Helical minibinder recognition of an MmcQ/YjbR family protein

A phenylalanine stood out on a helix of the target, an MmcQ/YjbR family DNA-binding protein from Caulobacteraceae. With neighboring proline, leucine and alanine residues, it formed a small nonpolar patch bordered by acidic side chains. All structures and binding outcomes described here were computed, and only experiments could confirm them.

Target sequence: MPVSPADARRLAAALPDVVDASSDRALNFQIDGKGFAWSWNERVHPKKPRVPRLDILAVRCPKDEKGPLQFANPEAFVQDPHYADYGAVVVRLDAIDEADLAELLAQGRESLLAAKRRPGGARTRRSPATR

Starting binder, 94 residues: DEKEFEKKYEKIKKIFKALYRIYRRYRRRRRRHHHHHHRRRRRRIIRMFERIIKKLEELREELKGHHHHHHHLEEIYKQARRLINQAKRLIRGL

In the starting model, binder residues I12, I15, R51, I52 and K55 surrounded that phenylalanine, F71, while arginines on the binder's first two helices reached target D64, E65, D100 and E110. Each design edited the binder and was compared with the parent sequence, the best one found up to that point.

The first design, R to L at position 25, was predicted to be damaging. On the binder's first helix, R25 had formed salt bridges with target D64 and E65. Leucine, shorter and uncharged, found no lasting partner, which probably explained the setback. The edit was dropped.

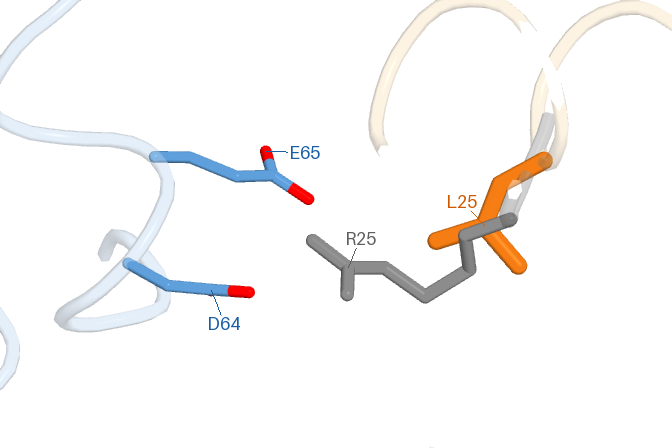
R to L at position 25 beside target D64 and E65, with the old side chain gray, the new one orange and target residues blue. The close-ups each come from a single predicted structure, whose polar contacts are dashed; the description keeps to bonds found in a majority of the models.

Combining E to Y at position 10, I to L at position 12 and R to K at position 51 was predicted to be advantageous. Position 10 stayed out of the interface, and L12 still lay against target F71. On the second helix, K51 kept arginine's contacts with target F71 and A72 and added a hydrogen bond to the F71 backbone. Binder R21 and R43 also gained salt bridges to target D64 and D100, respectively. No edit could be credited alone, and all three entered the parent sequence.

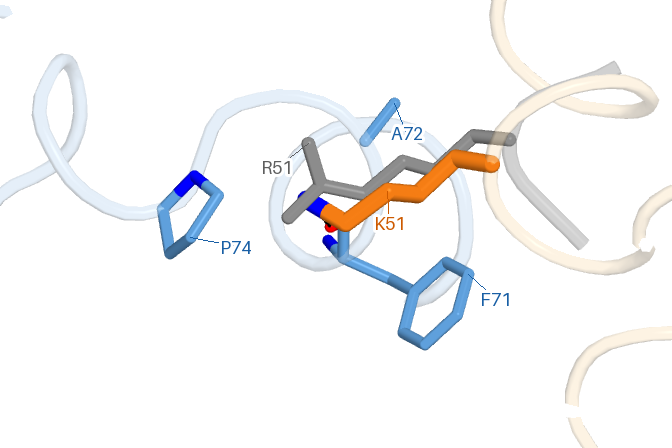
R to K at position 51, with target F71, A72 and P74.

A design with A to I at position 18, K to F at position 51 and I to V at position 52 was predicted to be severely damaging. Binder A18 had touched target P68, while K51 and I52 had met F71, but the variant could not be placed reliably. Phenylalanine could not have supplied lysine's hydrogen bond, one possible cause among several.

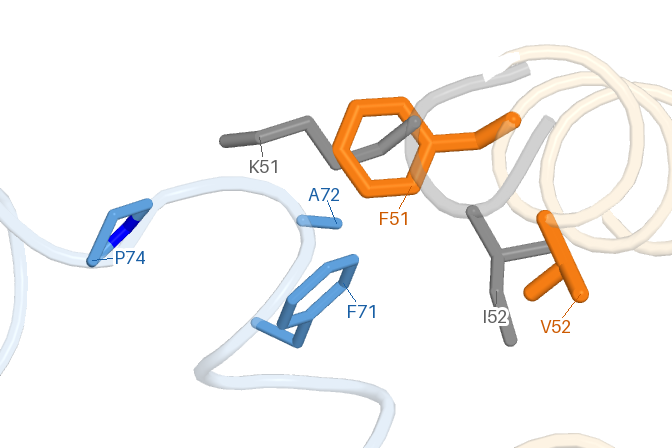
K to F at position 51 and I to V at position 52, near target F71, A72 and P74.

For I to M at position 15, R to K at position 25 and R to K at position 44, the prediction was also severe damage. Binder I15 had covered target P68 and F71, R25 had paired with D64 and E65, and R44 had hydrogen-bonded to Q107 and the D100 backbone. No dependable arrangement emerged, so conserving charge and nonpolar character was apparently insufficient.

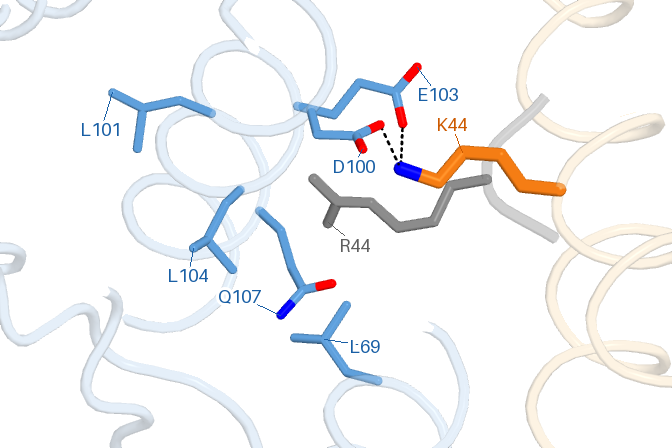
R to K at position 44 among target L69, D100, L101, E103, L104 and Q107.

Together, L to M at position 12, R to K at position 25 and H to W at position 37 were predicted to be damaging. M12 lost steady contact with target F71, K25 reached target E65 but no longer D64, and binder K51 lost its hydrogen bond. Whereas H37 had only grazed target E103, W37 leaned on E110 and hydrogen-bonded to it, seemingly too little compensation.

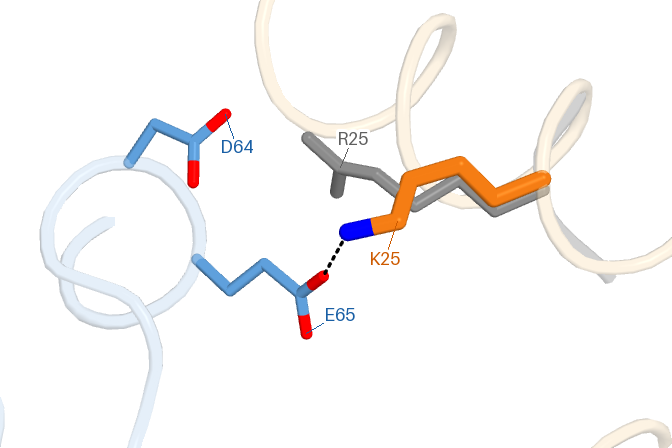
R to K at position 25, with target D64 and E65.

On its own, R to H at position 25 was predicted to be damaging. The salt bridges to target D64 and E65 disappeared, as did binder K51's hydrogen bond. Histidine is short and mostly neutral. Taken with leucine and lysine, it suggested that spanning this acidic pair required arginine's reach and broad charged tip.

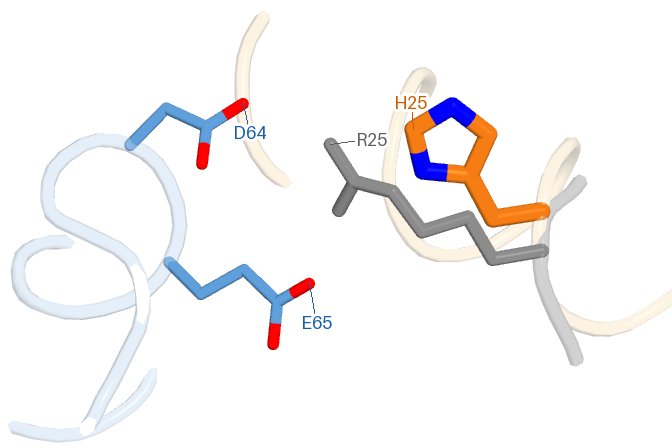
R to H at position 25 beside target D64 and E65.

Pairing A to Q at position 18 with R to N at position 41 was predicted to be strongly damaging. Q18 preserved the contact with target P68. Binder R41, however, had lain along target E103 and Q107 and formed salt bridges with E103 and E110, whereas N41 scarcely reached E103. Neighboring arginines also rearranged their contacts. Lost charge pairing was a plausible cause, though the edits were not separated.

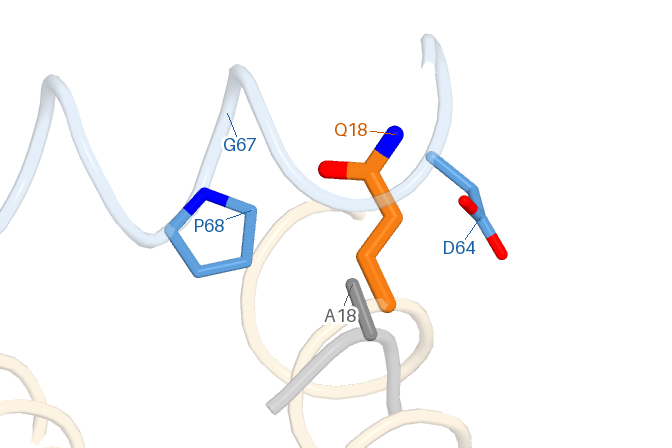
A to Q at position 18 near target D64, G67 and P68.

The design carrying L to Y at position 19, R to D at position 40 and R to A at position 47 was predicted to be highly damaging. Binder L19 had rested on target P68, R40 on A99 and E103, and R47 had paired with D100. The new complex was too uncertain to interpret, but removing positive charges and adding a carboxylate probably suited this acidic surface poorly.

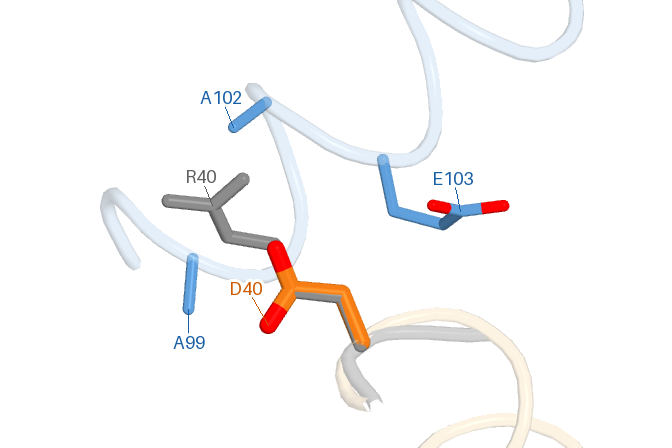
R to D at position 40, laid onto the parent sequence's pose, with target A99, A102 and E103.

With I to W at position 15 and R to D at position 29, severe damage was again predicted. Binder I15 had fitted against target P68 and F71, and R29 had brushed E110. The variant had no well-defined placement, leaving crowding by tryptophan and repulsion of aspartate as conjectures.

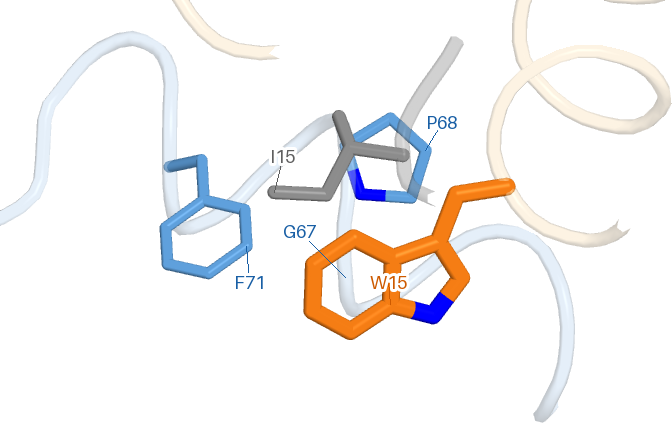
I to W at position 15, with target G67, P68 and F71.

The edit H to R at position 37 was predicted to be tolerated, with essentially no change. Histidine had only skimmed target E103, and arginine made no persistent contact. Extra positive charge seemed to offer little without a partner, and the parent sequence stayed as it was.

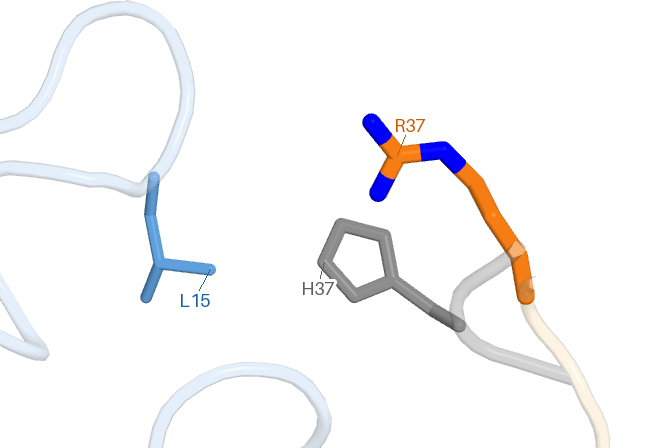
H to R at position 37, with target L15.

H to Y at position 67 was likewise predicted to be tolerated, and was not adopted. Neither residue engaged the target from this binder loop. As in the preceding design, the bridge between binder R43 and target D100 vanished without evident cost, suggesting that it was dispensable.

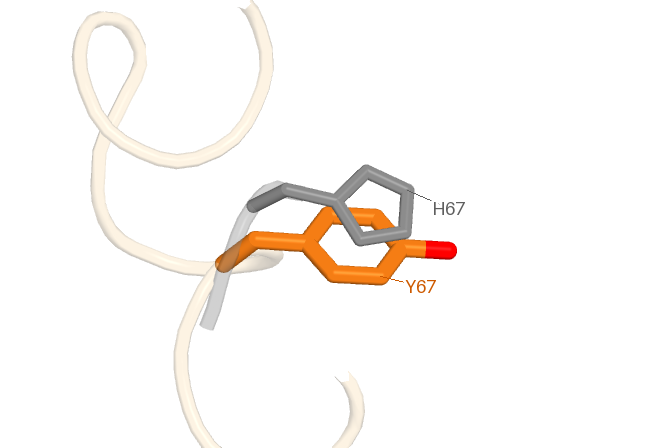
H to Y at position 67, with no target residue close enough to draw.

Changing R to L at position 41 was predicted to be severely damaging. Leucine could not reproduce arginine's salt bridges to target E103 and E110, and the binder no longer settled convincingly on the site. This lone edit isolated the importance of R41, which the asparagine design had only suggested.

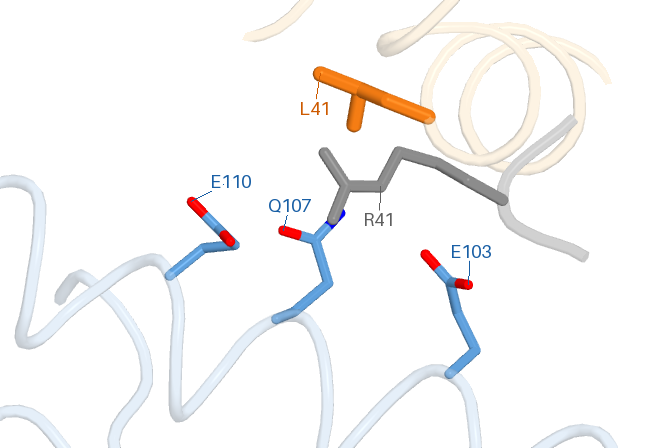
R to L at position 41 near target E103, Q107 and E110.

One helical turn away, R to L at position 44 was predicted to be advantageous. Arginine had touched target L69 and E103 and hydrogen-bonded to Q107 and the D100 backbone, whereas leucine kept only the L69 contact. A compact hydrocarbon probably matched this nonpolar neighbor better, avoiding the cost of stripping water from a charge. L44 joined the parent sequence.

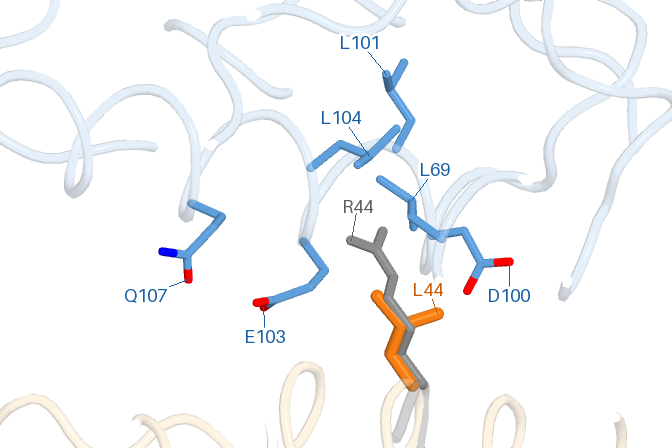
R to L at position 44 among target L69, D100, L101, E103, L104 and Q107.

The combination of I to A at position 15 and I to V at position 22 was predicted to be strongly damaging. Binder I15 had covered target P68 and F71, and I22 had met E65 and P68. Trimming both may have removed too much nonpolar surface, although no trustworthy model of the complex remained to show it.

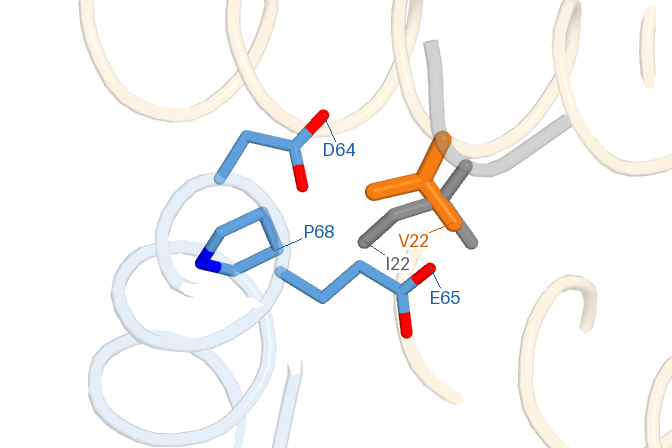
I to V at position 22, with target D64, E65 and P68.

A to D at position 18, accompanied by I to V at position 22, was predicted to be advantageous. D18 retained alanine's contact with target P68 and added D64, while V22 kept target E65 but released P68. These contacts did not explain the gain, particularly with two aspartates adjacent. Both edits entered the parent sequence, and valine's presence here pointed to A15 as the likelier problem in the preceding design.

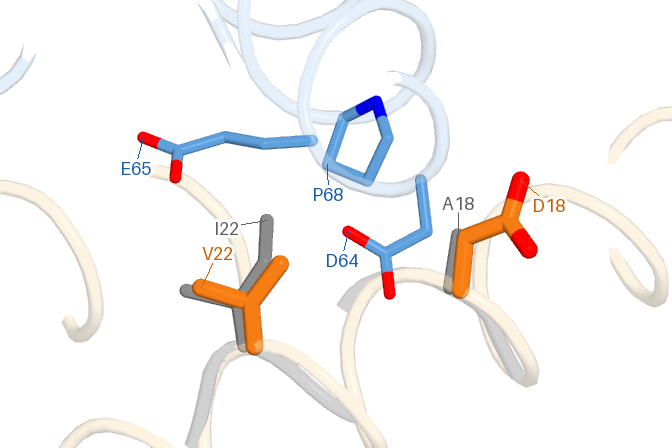
A to D at position 18 and I to V at position 22, beside target D64, E65 and P68.

Introducing D to K at position 18 and R to Q at position 47 was predicted to be highly damaging. Binder D18 had adjoined target D64 and P68, and R47 had bridged to D100. Although lysine might have seemed a natural partner for target D64, no reliable binding geometry emerged. Losing the charge of R47 may have mattered, but either edit could have been responsible.

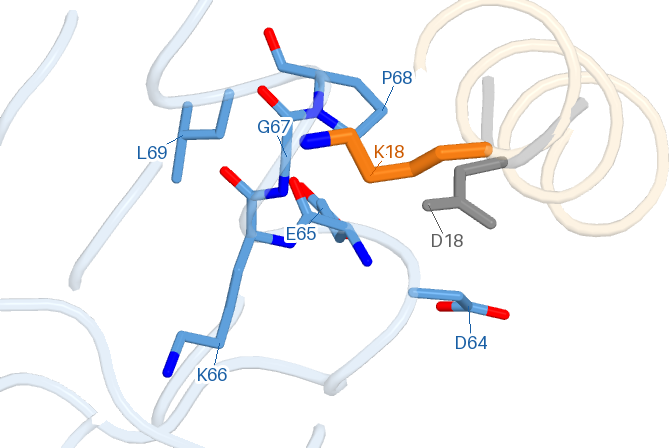
D to K at position 18, laid onto the parent sequence's pose, with target D64, E65, K66, G67, P68 and L69.

K to R at position 88 was predicted to be tolerated, making no appreciable difference. Neither side chain on the binder's third helix held on to the target. Binder R40 picked up a contact with target A99, but the edit was not carried forward.

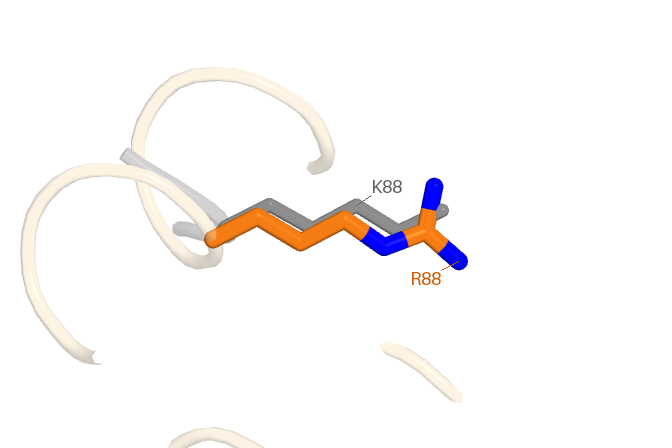
K to R at position 88, with no target residue near enough to show.

A design combining I to F at position 15, R to K at position 41 and K to L at position 51 was predicted to be severely damaging. F15 still covered target P68 and F71. R41 had by then bridged target E65 and E103 and touched Q107, but K41 kept only E65. L51 stayed against target F71 and A72 without the backbone hydrogen bond, and binder R29 lost its hydrogen bond to target Q107. The thinner polar network offered a likely explanation.

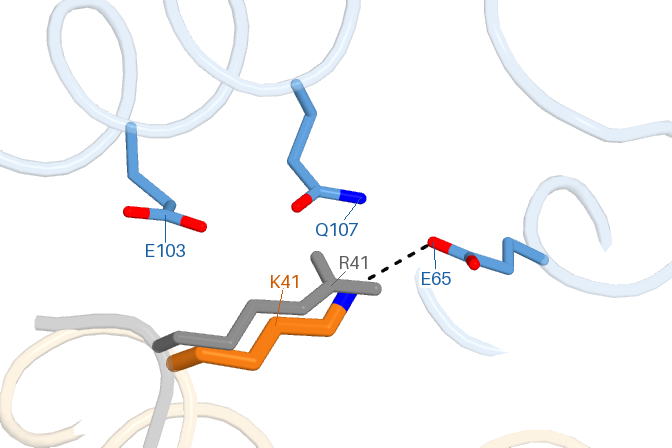
R to K at position 41, with target E65, E103 and Q107.

The best design overall was predicted to be far better than the starting binder. It carried E to Y at position 10, I to L at position 12, A to D at position 18, I to V at position 22, R to L at position 44 and R to K at position 51.

Final binder: DEKEFEKKYYKLKKIFKDLYRVYRRYRRRRRRHHHHHHRRRRRLIIRMFEKIIKKLEELREELKGHHHHHHHLEEIYKQARRLINQAKRLIRGL

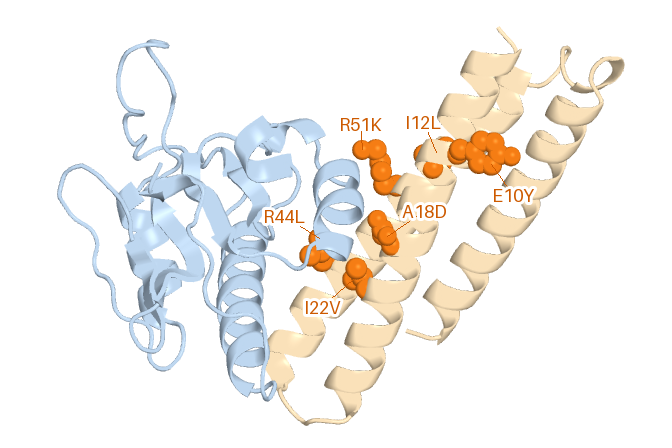
The final complex, with the target pale blue, the binder pale orange and side chains that differ from the start as orange spheres.

The predictions favored a binder that covered target P68, L69 and F71 with medium-sized nonpolar side chains, supplied by L12, I15, L19, L44, M48 and I52. Of these, only L44 had its advantage isolated. Lysine at binder position 51 offered both a hydrocarbon stem against target F71 and a hydrogen bond to its backbone, while binder D18 and V22 were favored as a pair.

Around that patch, the predictions favored arginine at binder position 25 for target D64 and E65, at position 41 for E103 and its acidic neighbors, and, less certainly, at position 47 for D100. They argued against neutral replacements at positions 25 and 41. On the weaker evidence of combined edits, they also discouraged lysine at those positions, replacing I15, a nonpolar residue at position 51, and aspartate at position 29 or 40. Positive charge appeared most useful where it met a target carboxylate, while the position facing target L69 was better served by leucine.